# Changing a nanobody's interface with high-potential iron-sulfur protein

The target, high-potential iron-sulfur protein from Pseudomonadota: MVSRRNFVKLAAVSASVPLLGQVSLSASAAEKVPADDPAALSLKYVEVASDATRTDKGGVAGADQICGNCRFYADSDTPDWGGCVLFQNRLVAKGGWCVGWVPAT

The starting nanobody binder, numbered sequentially along its chain: QVQLQESGGGLVQPGGSLRLSCAASGSTSGLIEIGWYRQAPGKQRELVAAILIYGMLLYADSVKGRFTISRDNAKNTVYLQMNSLKPEDTAVYYCTANDAEENREYWGQGTQVTVSS

This is the structural model for those sequences.
Amino acid sequence: MVSRRNFVKLAAVSASVPLLGQVSLSASAAEKVPADDPAALSLKYVEVASDATRTDKGGVAGADQICGNCRFYADSDTPDWGGCVLFQNRLVAKGGWCVGWVPAT
Amino acid sequence: QVQLQESGGGLVQPGGSLRLSCAASGSTSGLIEIGWYRQAPGKQRELVAAILIYGMLLYADSVKGRFTISRDNAKNTVYLQMNSLKPEDTAVYYCTANDAEENREYWGQGTQVTVSS
Repeated sequence: MVSRRNFVKLAAVSASVPLLGQVSLSASAAEKVPADDPAALSLKYVEVASDATRTDKGGVAGADQICGNCRFYADSDTPDWGGCVLFQNRLVAKGGWCVGWVPAT
Repeated sequence: QVQLQESGGGLVQPGGSLRLSCAASGSTSGLIEIGWYRQAPGKQRELVAAILIYGMLLYADSVKGRFTISRDNAKNTVYLQMNSLKPEDTAVYYCTANDAEENREYWGQGTQVTVSS
């Protein structure tokens, strides 16, 4: 469906649909996860990994685990911050950590 | 602890379908991710599909539109419906789970899927 009128409504989001791939992949436009975010509290997210107690997981020593080497992390245009799938692609600190951490593979 | 048991693999022709099942048992309340990874010979394991915390679904780009992950909470079972199968889907498929309470990643034994004429 490439109706000019309907296409434009979606494009206030895109001008040309579909929205999901563009919006979901634009981690650099995402906001940082706030400290009081319910998901951040549930996953015990910290912006500095050494503030958390981290135990070995997936063959990686706890002390080596950071968001930057997590499976769910993707670099962004914001230095030292990247999108995390567990937080709906909002930005987490690259040097942070949460209990959802798993090794990148 | 969590135990994962896969089933449903086998040999299928290109264009065919299979449904994989992963029965999870034990203490599953801490799981923040459950899903499927695959490993072809000589390749690294790769994500296929997962159900994440808050009900978010992930799919690898190579399977989007062909594979569907779902869960039956009453049976504590996760399914991977694989349609329009291609030879490049040939791999061992592993059920996996990430447990935030135990801070542990679980892997099943794997089930072979072979797509071949």

All structures and outcomes here were computed rather than measured, and real binding may differ.

## CDR1 and CDR2 side chains

After the first change, leucine in place of the binder's Ile32 in CDR1, the predicted affinity for the target was lower. Ile32 had rested against the target's Leu43 and Gly100, whereas the variant could not be placed reliably. The two side chains are equal in size and similarly hydrophobic, so the position of the branch probably mattered. The starting design remained the baseline, the design to beat.

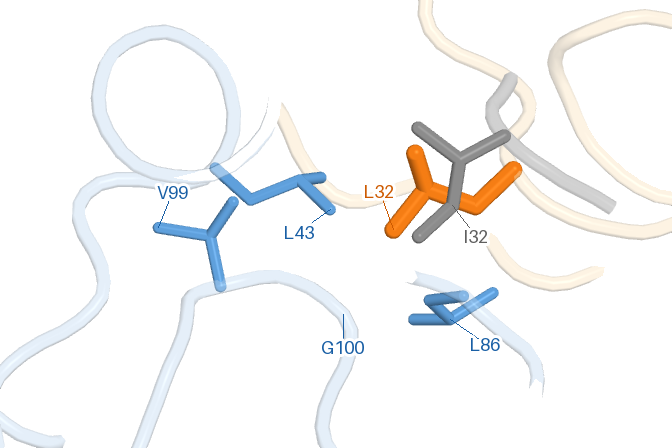
Leucine (orange) in place of binder Ile32 (gray), with target Leu43, Leu86, Val99 and Gly100 in blue. In every panel, a dashed line is a polar contact in that particular model; the text follows the consensus of the predictions, so the two can differ.

Isoleucine in place of the binder's Leu58, in CDR2, appeared beneficial to predicted binding. Leucine had touched the target's Val85; isoleucine kept that contact and also reached the neighbouring Leu86. Moving the branch nearer the backbone seemingly gave a closer fit to this hydrophobic pair. The variant became the baseline.

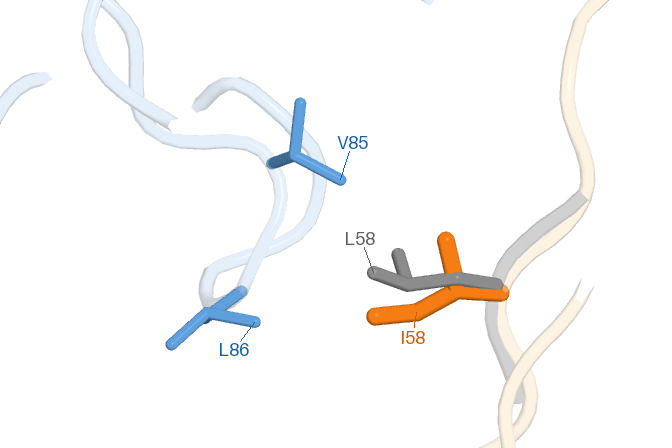
Isoleucine in place of binder Leu58 beside target Val85 and Leu86, with the old binder laid onto the new pose.

The binder was next altered by putting leucine in place of Ile53 in CDR2. Its modelled grip on the target was thereby loosened. Ile53 had only grazed target Ser42, while leucine settled against target Leu43. Elsewhere, binder Ile32 traded target Val99 for Gly100, and binder Tyr54 and Ile58 lost target Ser42 and Leu86, respectively. Those losses may have outweighed the local gain, and Ile53 stayed.

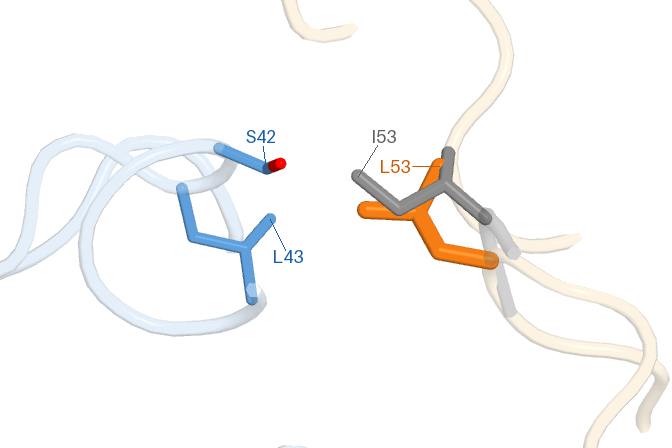
Leucine in place of binder Ile53, with target Ser42 and Leu43.

A note on glutamate in place of the binder's Leu52, also in CDR2: predicted binding went down sharply. Leu52 had lain against target Leu86, and no dependable complex emerged for the variant. A carboxylate is costly to strip of water, and a leucine partner offers it nothing in return, which likely explained the loss. The change was dropped.

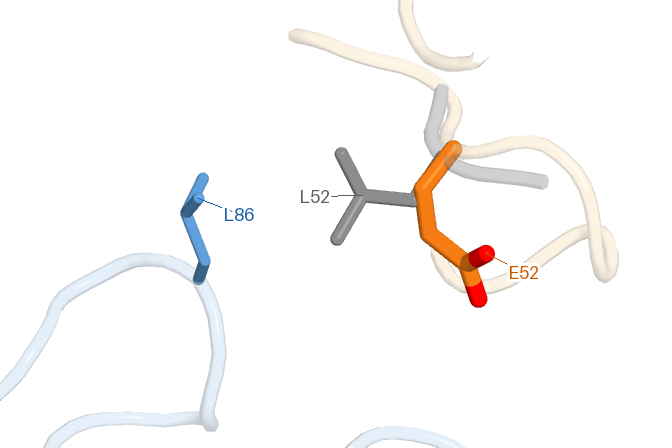
Glutamate in place of binder Leu52, overlaid on the earlier pose beside target Leu86.

Carrying lysine in place of Leu52 and glutamine in place of Ile53, the binder was predicted to bind far worse than the baseline. The original residues had met target Leu86 and, faintly, Ser42; the variant's position was uncertain. Polar groups plausibly suited this largely hydrophobic patch poorly, though the step could not separate the two changes. Neither was kept.

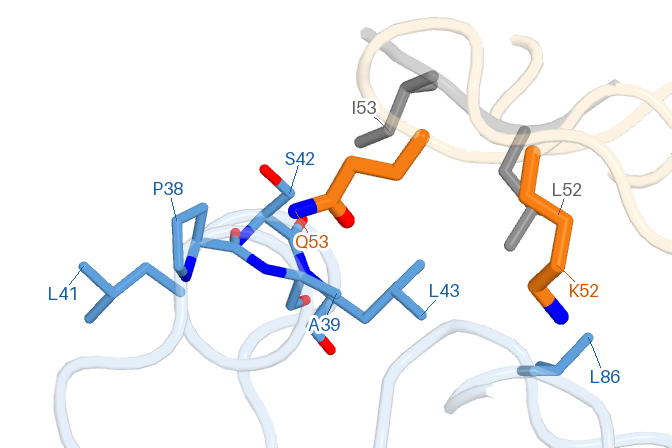
Lysine and glutamine in place of binder Leu52 and Ile53, overlaid on the earlier pose near target Ser42, Leu43 and Leu86.

## Contacts across the three loops

After glutamate was put in place of the binder's Ile58 and aspartate in place of its Asn103, the expected affinity was much lower. Ile58 had covered target Val85 and Leu86. Asn103, in CDR3, had hydrogen-bonded to target Thr55 and to the backbone of Thr55 and Asp56, while leaning on Lys57. No reliable pose remained. Either new charge could have been responsible, and both were discarded.

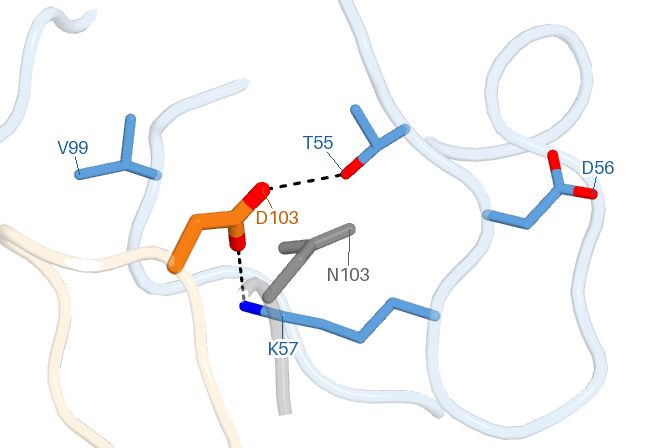
Aspartate in place of binder Asn103, with target Thr55, Asp56, Lys57 and Val99.

Valine in place of the binder's Ile32 appeared highly detrimental to predicted binding. In the baseline, Ile32 touched target Leu43 and Val99, but the variant found no convincing placement. Valine keeps isoleucine's branching and is a carbon shorter. Together with the earlier leucine result, this suggested that the site needed both reach and shape, and Ile32 was retained.

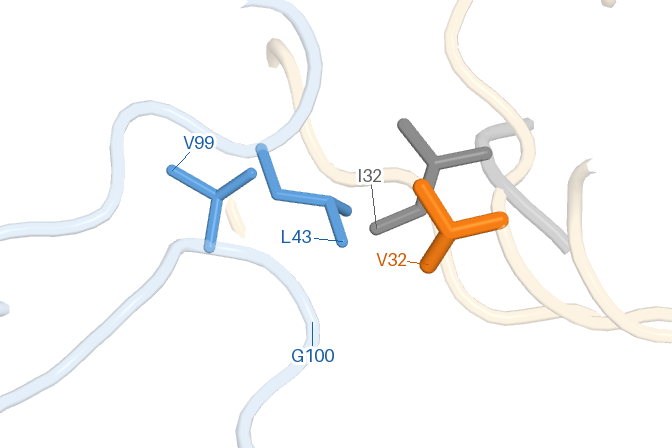
Valine in place of binder Ile32, with target Leu43, Val99 and Gly100.

The binder was altered with aspartate in place of Leu52 and valine in place of Ile58. Its predicted grip was thereby greatly loosened. Both original residues had contacted target Leu86, and Ile58 had also met target Val85; the new complex was too uncertain to read. Aspartate may have repeated glutamate's problem at position 52, but valine's share was unknown. The baseline stood.

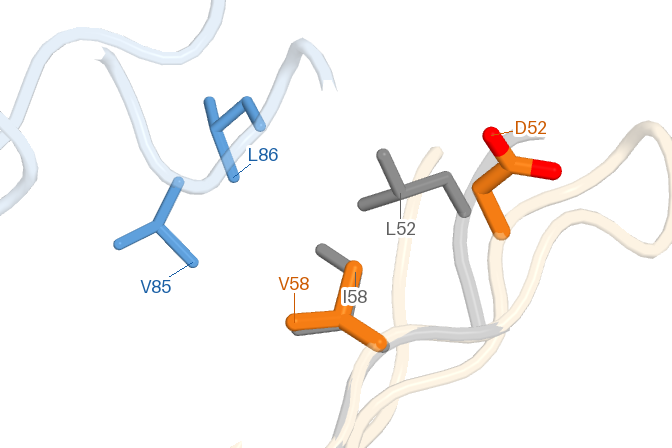
Aspartate and valine in place of binder Leu52 and Ile58, overlaid on the earlier pose with target Val85 and Leu86.

A note on tyrosine in place of the binder's Leu52 with glutamate in place of its Tyr54: computed binding fell steeply. Those residues had sat against target Leu86 and Ser42, respectively, and the variant had no well-defined pose. A bulky ring at 52 or the exchange of a ring for a charge at 54 might have disrupted the fit. Neither change went forward.

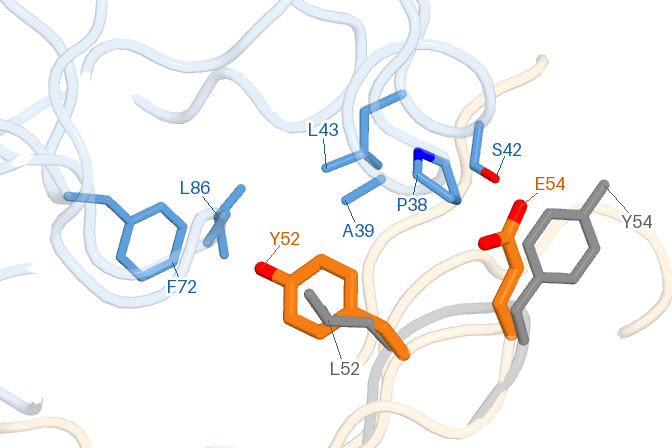
Tyrosine and glutamate in place of binder Leu52 and Tyr54, overlaid on the earlier pose near target Ser42, Leu43, Phe72 and Leu86.

Carrying tryptophan in place of Tyr54, the binder was expected to bind worse than the baseline. Tyrosine had touched target Ser42, and the larger ring spread over Ala39, Ser42 and Leu43. The contacts did not explain the decline, a reminder that covering more surface need not help. Tyr54 stayed.

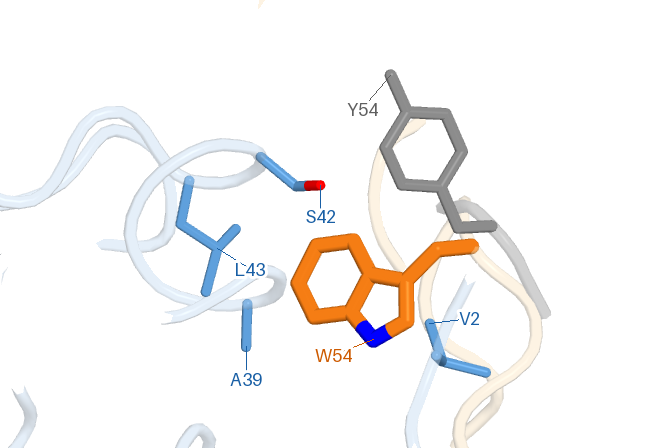
Tryptophan in place of binder Tyr54, with target Ala39, Ser42 and Leu43.

After isoleucine was put in place of the binder's Leu52 and threonine in place of its Tyr59, the predicted affinity was higher. Leu52 had pressed on target Leu86, whereas isoleucine only brushed Leu43 and Leu86. Position 59 had no consistent target contact before or after, but binder Glu33 gained one with target Phe72. A small resettling of the interface may have helped, although neither change could be credited alone. Both entered the baseline.

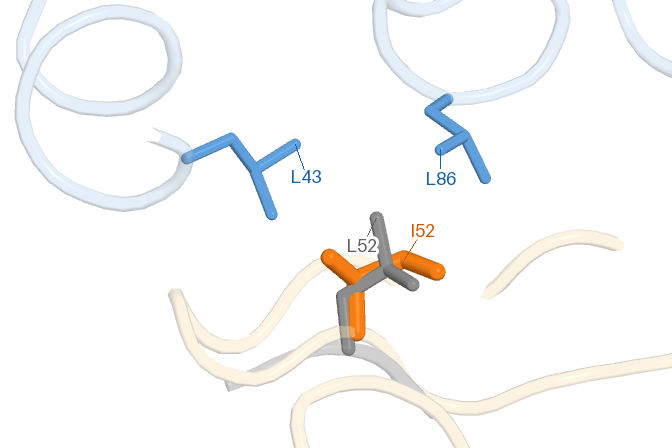
Isoleucine in place of binder Leu52, with target Leu43 and Leu86.

## CDR3 and the surrounding interface

Glutamate in place of the binder's Asn103 appeared strongly detrimental to modelled binding. The asparagine had hydrogen-bonded with target Thr55 and the backbone of Thr55 and Asp56, and the variant could not be positioned with confidence. Glutamate is longer and lacks the amide's hydrogen-bond donor, so it probably could not reproduce that arrangement. It was set aside.

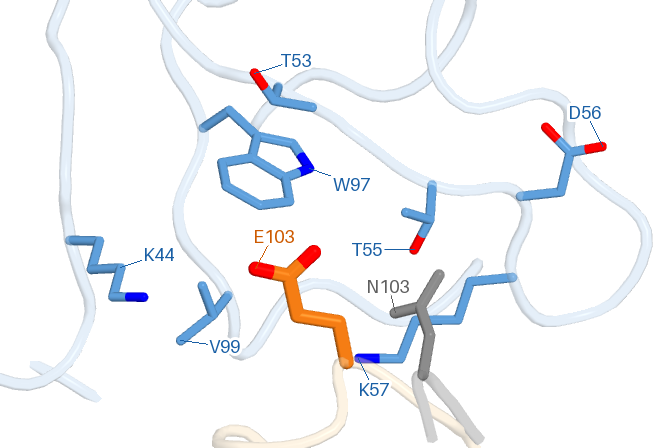
Glutamate in place of binder Asn103, with target Thr55, Asp56, Lys57 and Trp97.

The binder was then altered by putting asparagine in place of Met56 in CDR2. Its computed grip was thereby loosened. Methionine had lain along target Leu86 and Gln88, while asparagine scarcely reached Gln88. Binder Ile52 gained contact with target Leu86. Binder Tyr54 left target Leu43 and lost a hydrogen bond to the Leu86 backbone, instead touching Pro38 and bonding to its backbone. The long nonpolar methionine seemed the better filler of this space, and it remained.

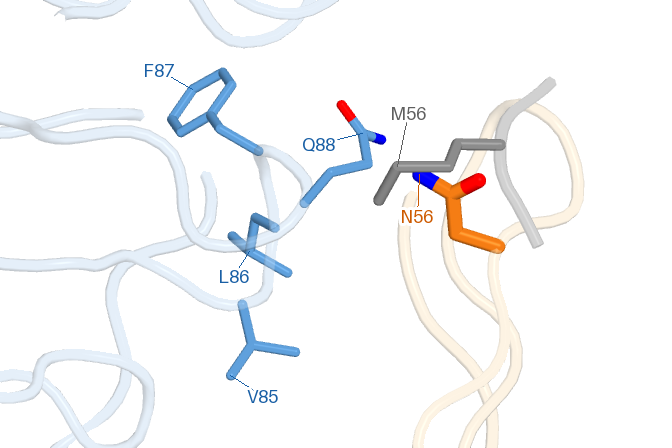
Asparagine in place of binder Met56, with target Val85, Leu86, Phe87 and Gln88.

A note on lysine in place of the binder's Glu33, in CDR1: predicted binding went far down. Glu33 had rested on target Phe72, and reversing its charge left no trustworthy pose. Repulsion from the target's adjacent Arg71 was one possible cause. The baseline kept Glu33.

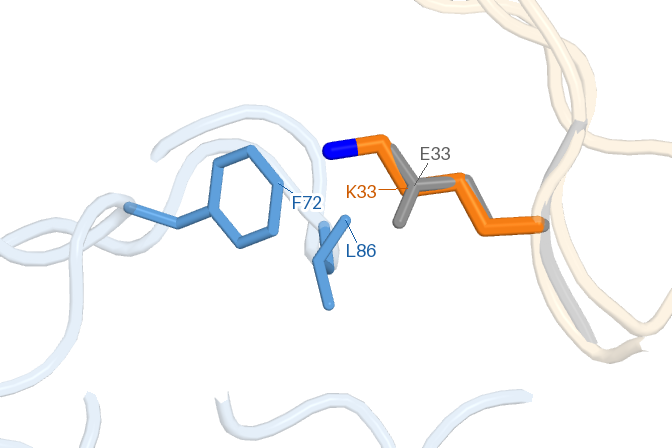
Lysine in place of binder Glu33, overlaid on the earlier pose with target Phe72 and Leu86.

Carrying valine in place of Ile32 and aspartate in place of Asn98, the binder was predicted to bind much worse than the baseline. Ile32 had met target Leu43 and Val99, while Asn98, in CDR3, had hydrogen-bonded to target Lys57 and the Gly100 backbone. The variant's placement was unresolved. Valine alone had already been very damaging, so this step said little about aspartate. Both changes were dropped.

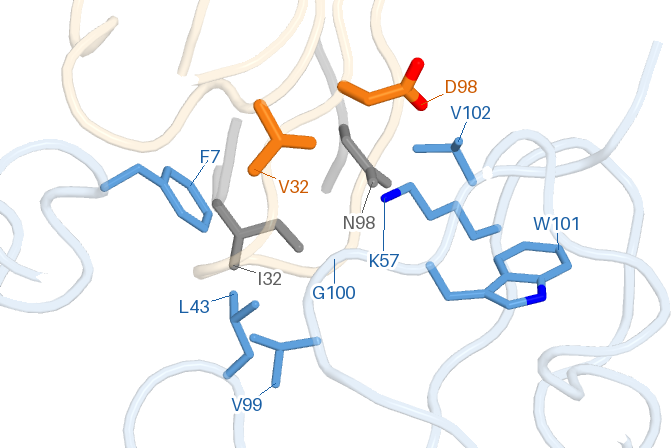
Valine and aspartate in place of binder Ile32 and Asn98, with target Leu43, Lys57, Val99 and Gly100.

After aspartate alone was put in place of the binder's Asn103, the modelled affinity was far lower. No credible pose replaced the one in which the amide had bonded to target Thr55 and the Asp56 backbone. Aspartate nearly matches asparagine in size, so length could not explain why both acids fared badly. The missing donor or the added negative charge was a likelier cause, even with target Lys57 nearby. Asn103 stayed.

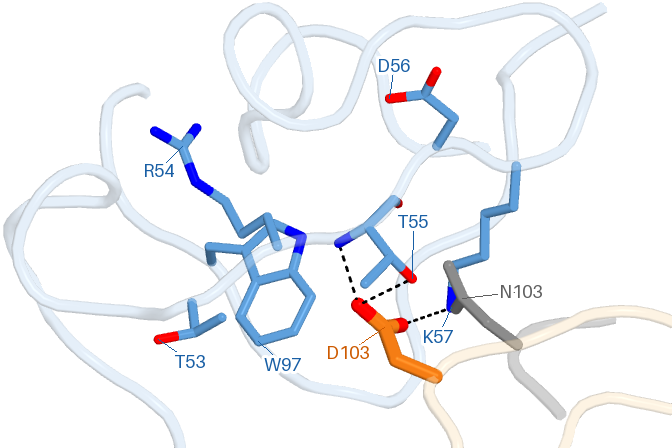
Aspartate in place of binder Asn103, with target Arg54, Thr55, Asp56 and Lys57.

Arginine in place of the binder's Asn98 appeared severely detrimental to predicted binding. The compact amide had linked target Lys57 and the Gly100 backbone, whereas the variant gave no dependable complex. Arginine probably brought too much bulk, along with a positive charge beside the lysine. The baseline was unchanged.

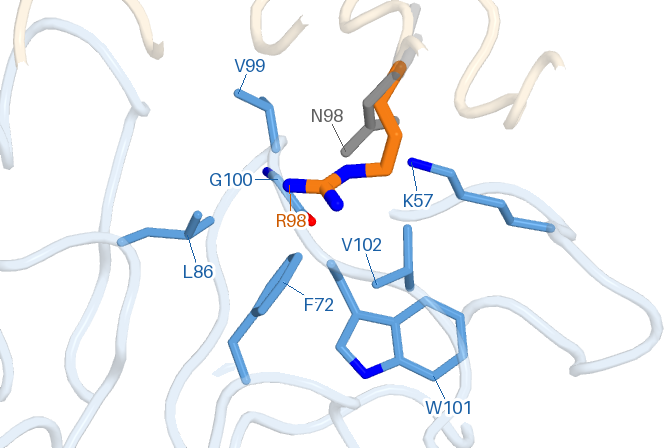
Arginine in place of binder Asn98, overlaid on the earlier pose near target Lys57, Gly100 and Val102.

The binder was altered by putting isoleucine in place of Glu105 in CDR3. Its predicted grip on the target was thereby tightened. Glutamate had formed a salt bridge with target Arg71; isoleucine instead lay against target Lys57 and Val102, and the binder shifted. Target Arg71 gained a salt bridge with binder Glu33 and contact with binder Leu47, and was no longer close to the like charge of binder Arg45. Binder Ile32 traded target Val99 for Leu86, and binder Tyr54 left target Ala39. New nonpolar contact and better surroundings for the target's arginine apparently outweighed the lost bridge. The change was kept.

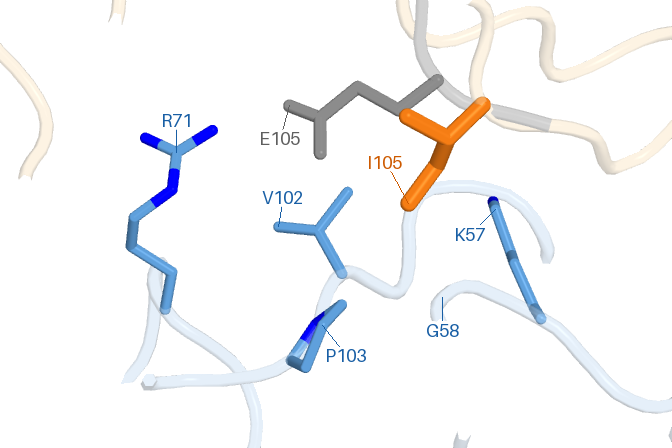
Isoleucine in place of binder Glu105, with target Lys57, Arg71, Val102 and Pro103.

## The interface as a whole

The best design carried Ile52, Ile58, Thr59 and Ile105. Its interface was modelled with confidence, and it was predicted to bind far better than the starting nanobody.

Its sequence: QVQLQESGGGLVQPGGSLRLSCAASGSTSGLIEIGWYRQAPGKQRELVAAIIIYGMLITADSVKGRFTISRDNAKNTVYLQMNSLKPEDTAVYYCTANDAEENRIYWGQGTQVTVSS

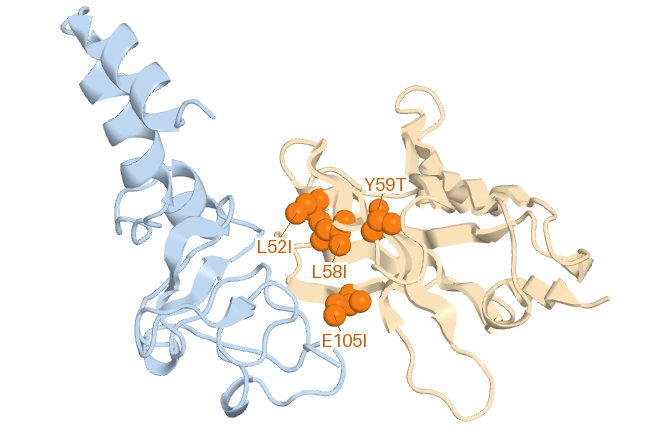
The whole final complex, with the target pale blue, the binder pale orange and side chains that differ from the start as orange spheres.

The predictions favored closely fitted aliphatic side chains on the target's hydrophobic surface. In the final complex, binder Ile32 met target Leu43, Leu86 and Gly100; binder Ile52 met target Phe72 and Val85; and binder Ile53 and Ile58 met target Leu86 and Phe72, respectively. In CDR3, Ala100 rested on target Val99, and Ile105 on target Lys57 and Val102.

For the polar contacts, they favored neutral amides: binder Asn98 bonded to target Lys57 and the Gly100 backbone, and binder Asn103 to target Thr55 and Lys57. Target Arg71 was served by the binder's acidic Glu33, a hydrogen bond from its framework Tyr37 and contact with its Leu47.

The predictions argued against acids at binder position 103, arginine at 98, lysine at 33 and glutamate, probably any charge, at 52. They also preferred methionine to asparagine at 56 and tyrosine to tryptophan at 54. Even leucine or valine at 32 and leucine at 53 were changes to avoid, suggesting that this target rewarded a side chain's exact shape as well as its hydrophobicity.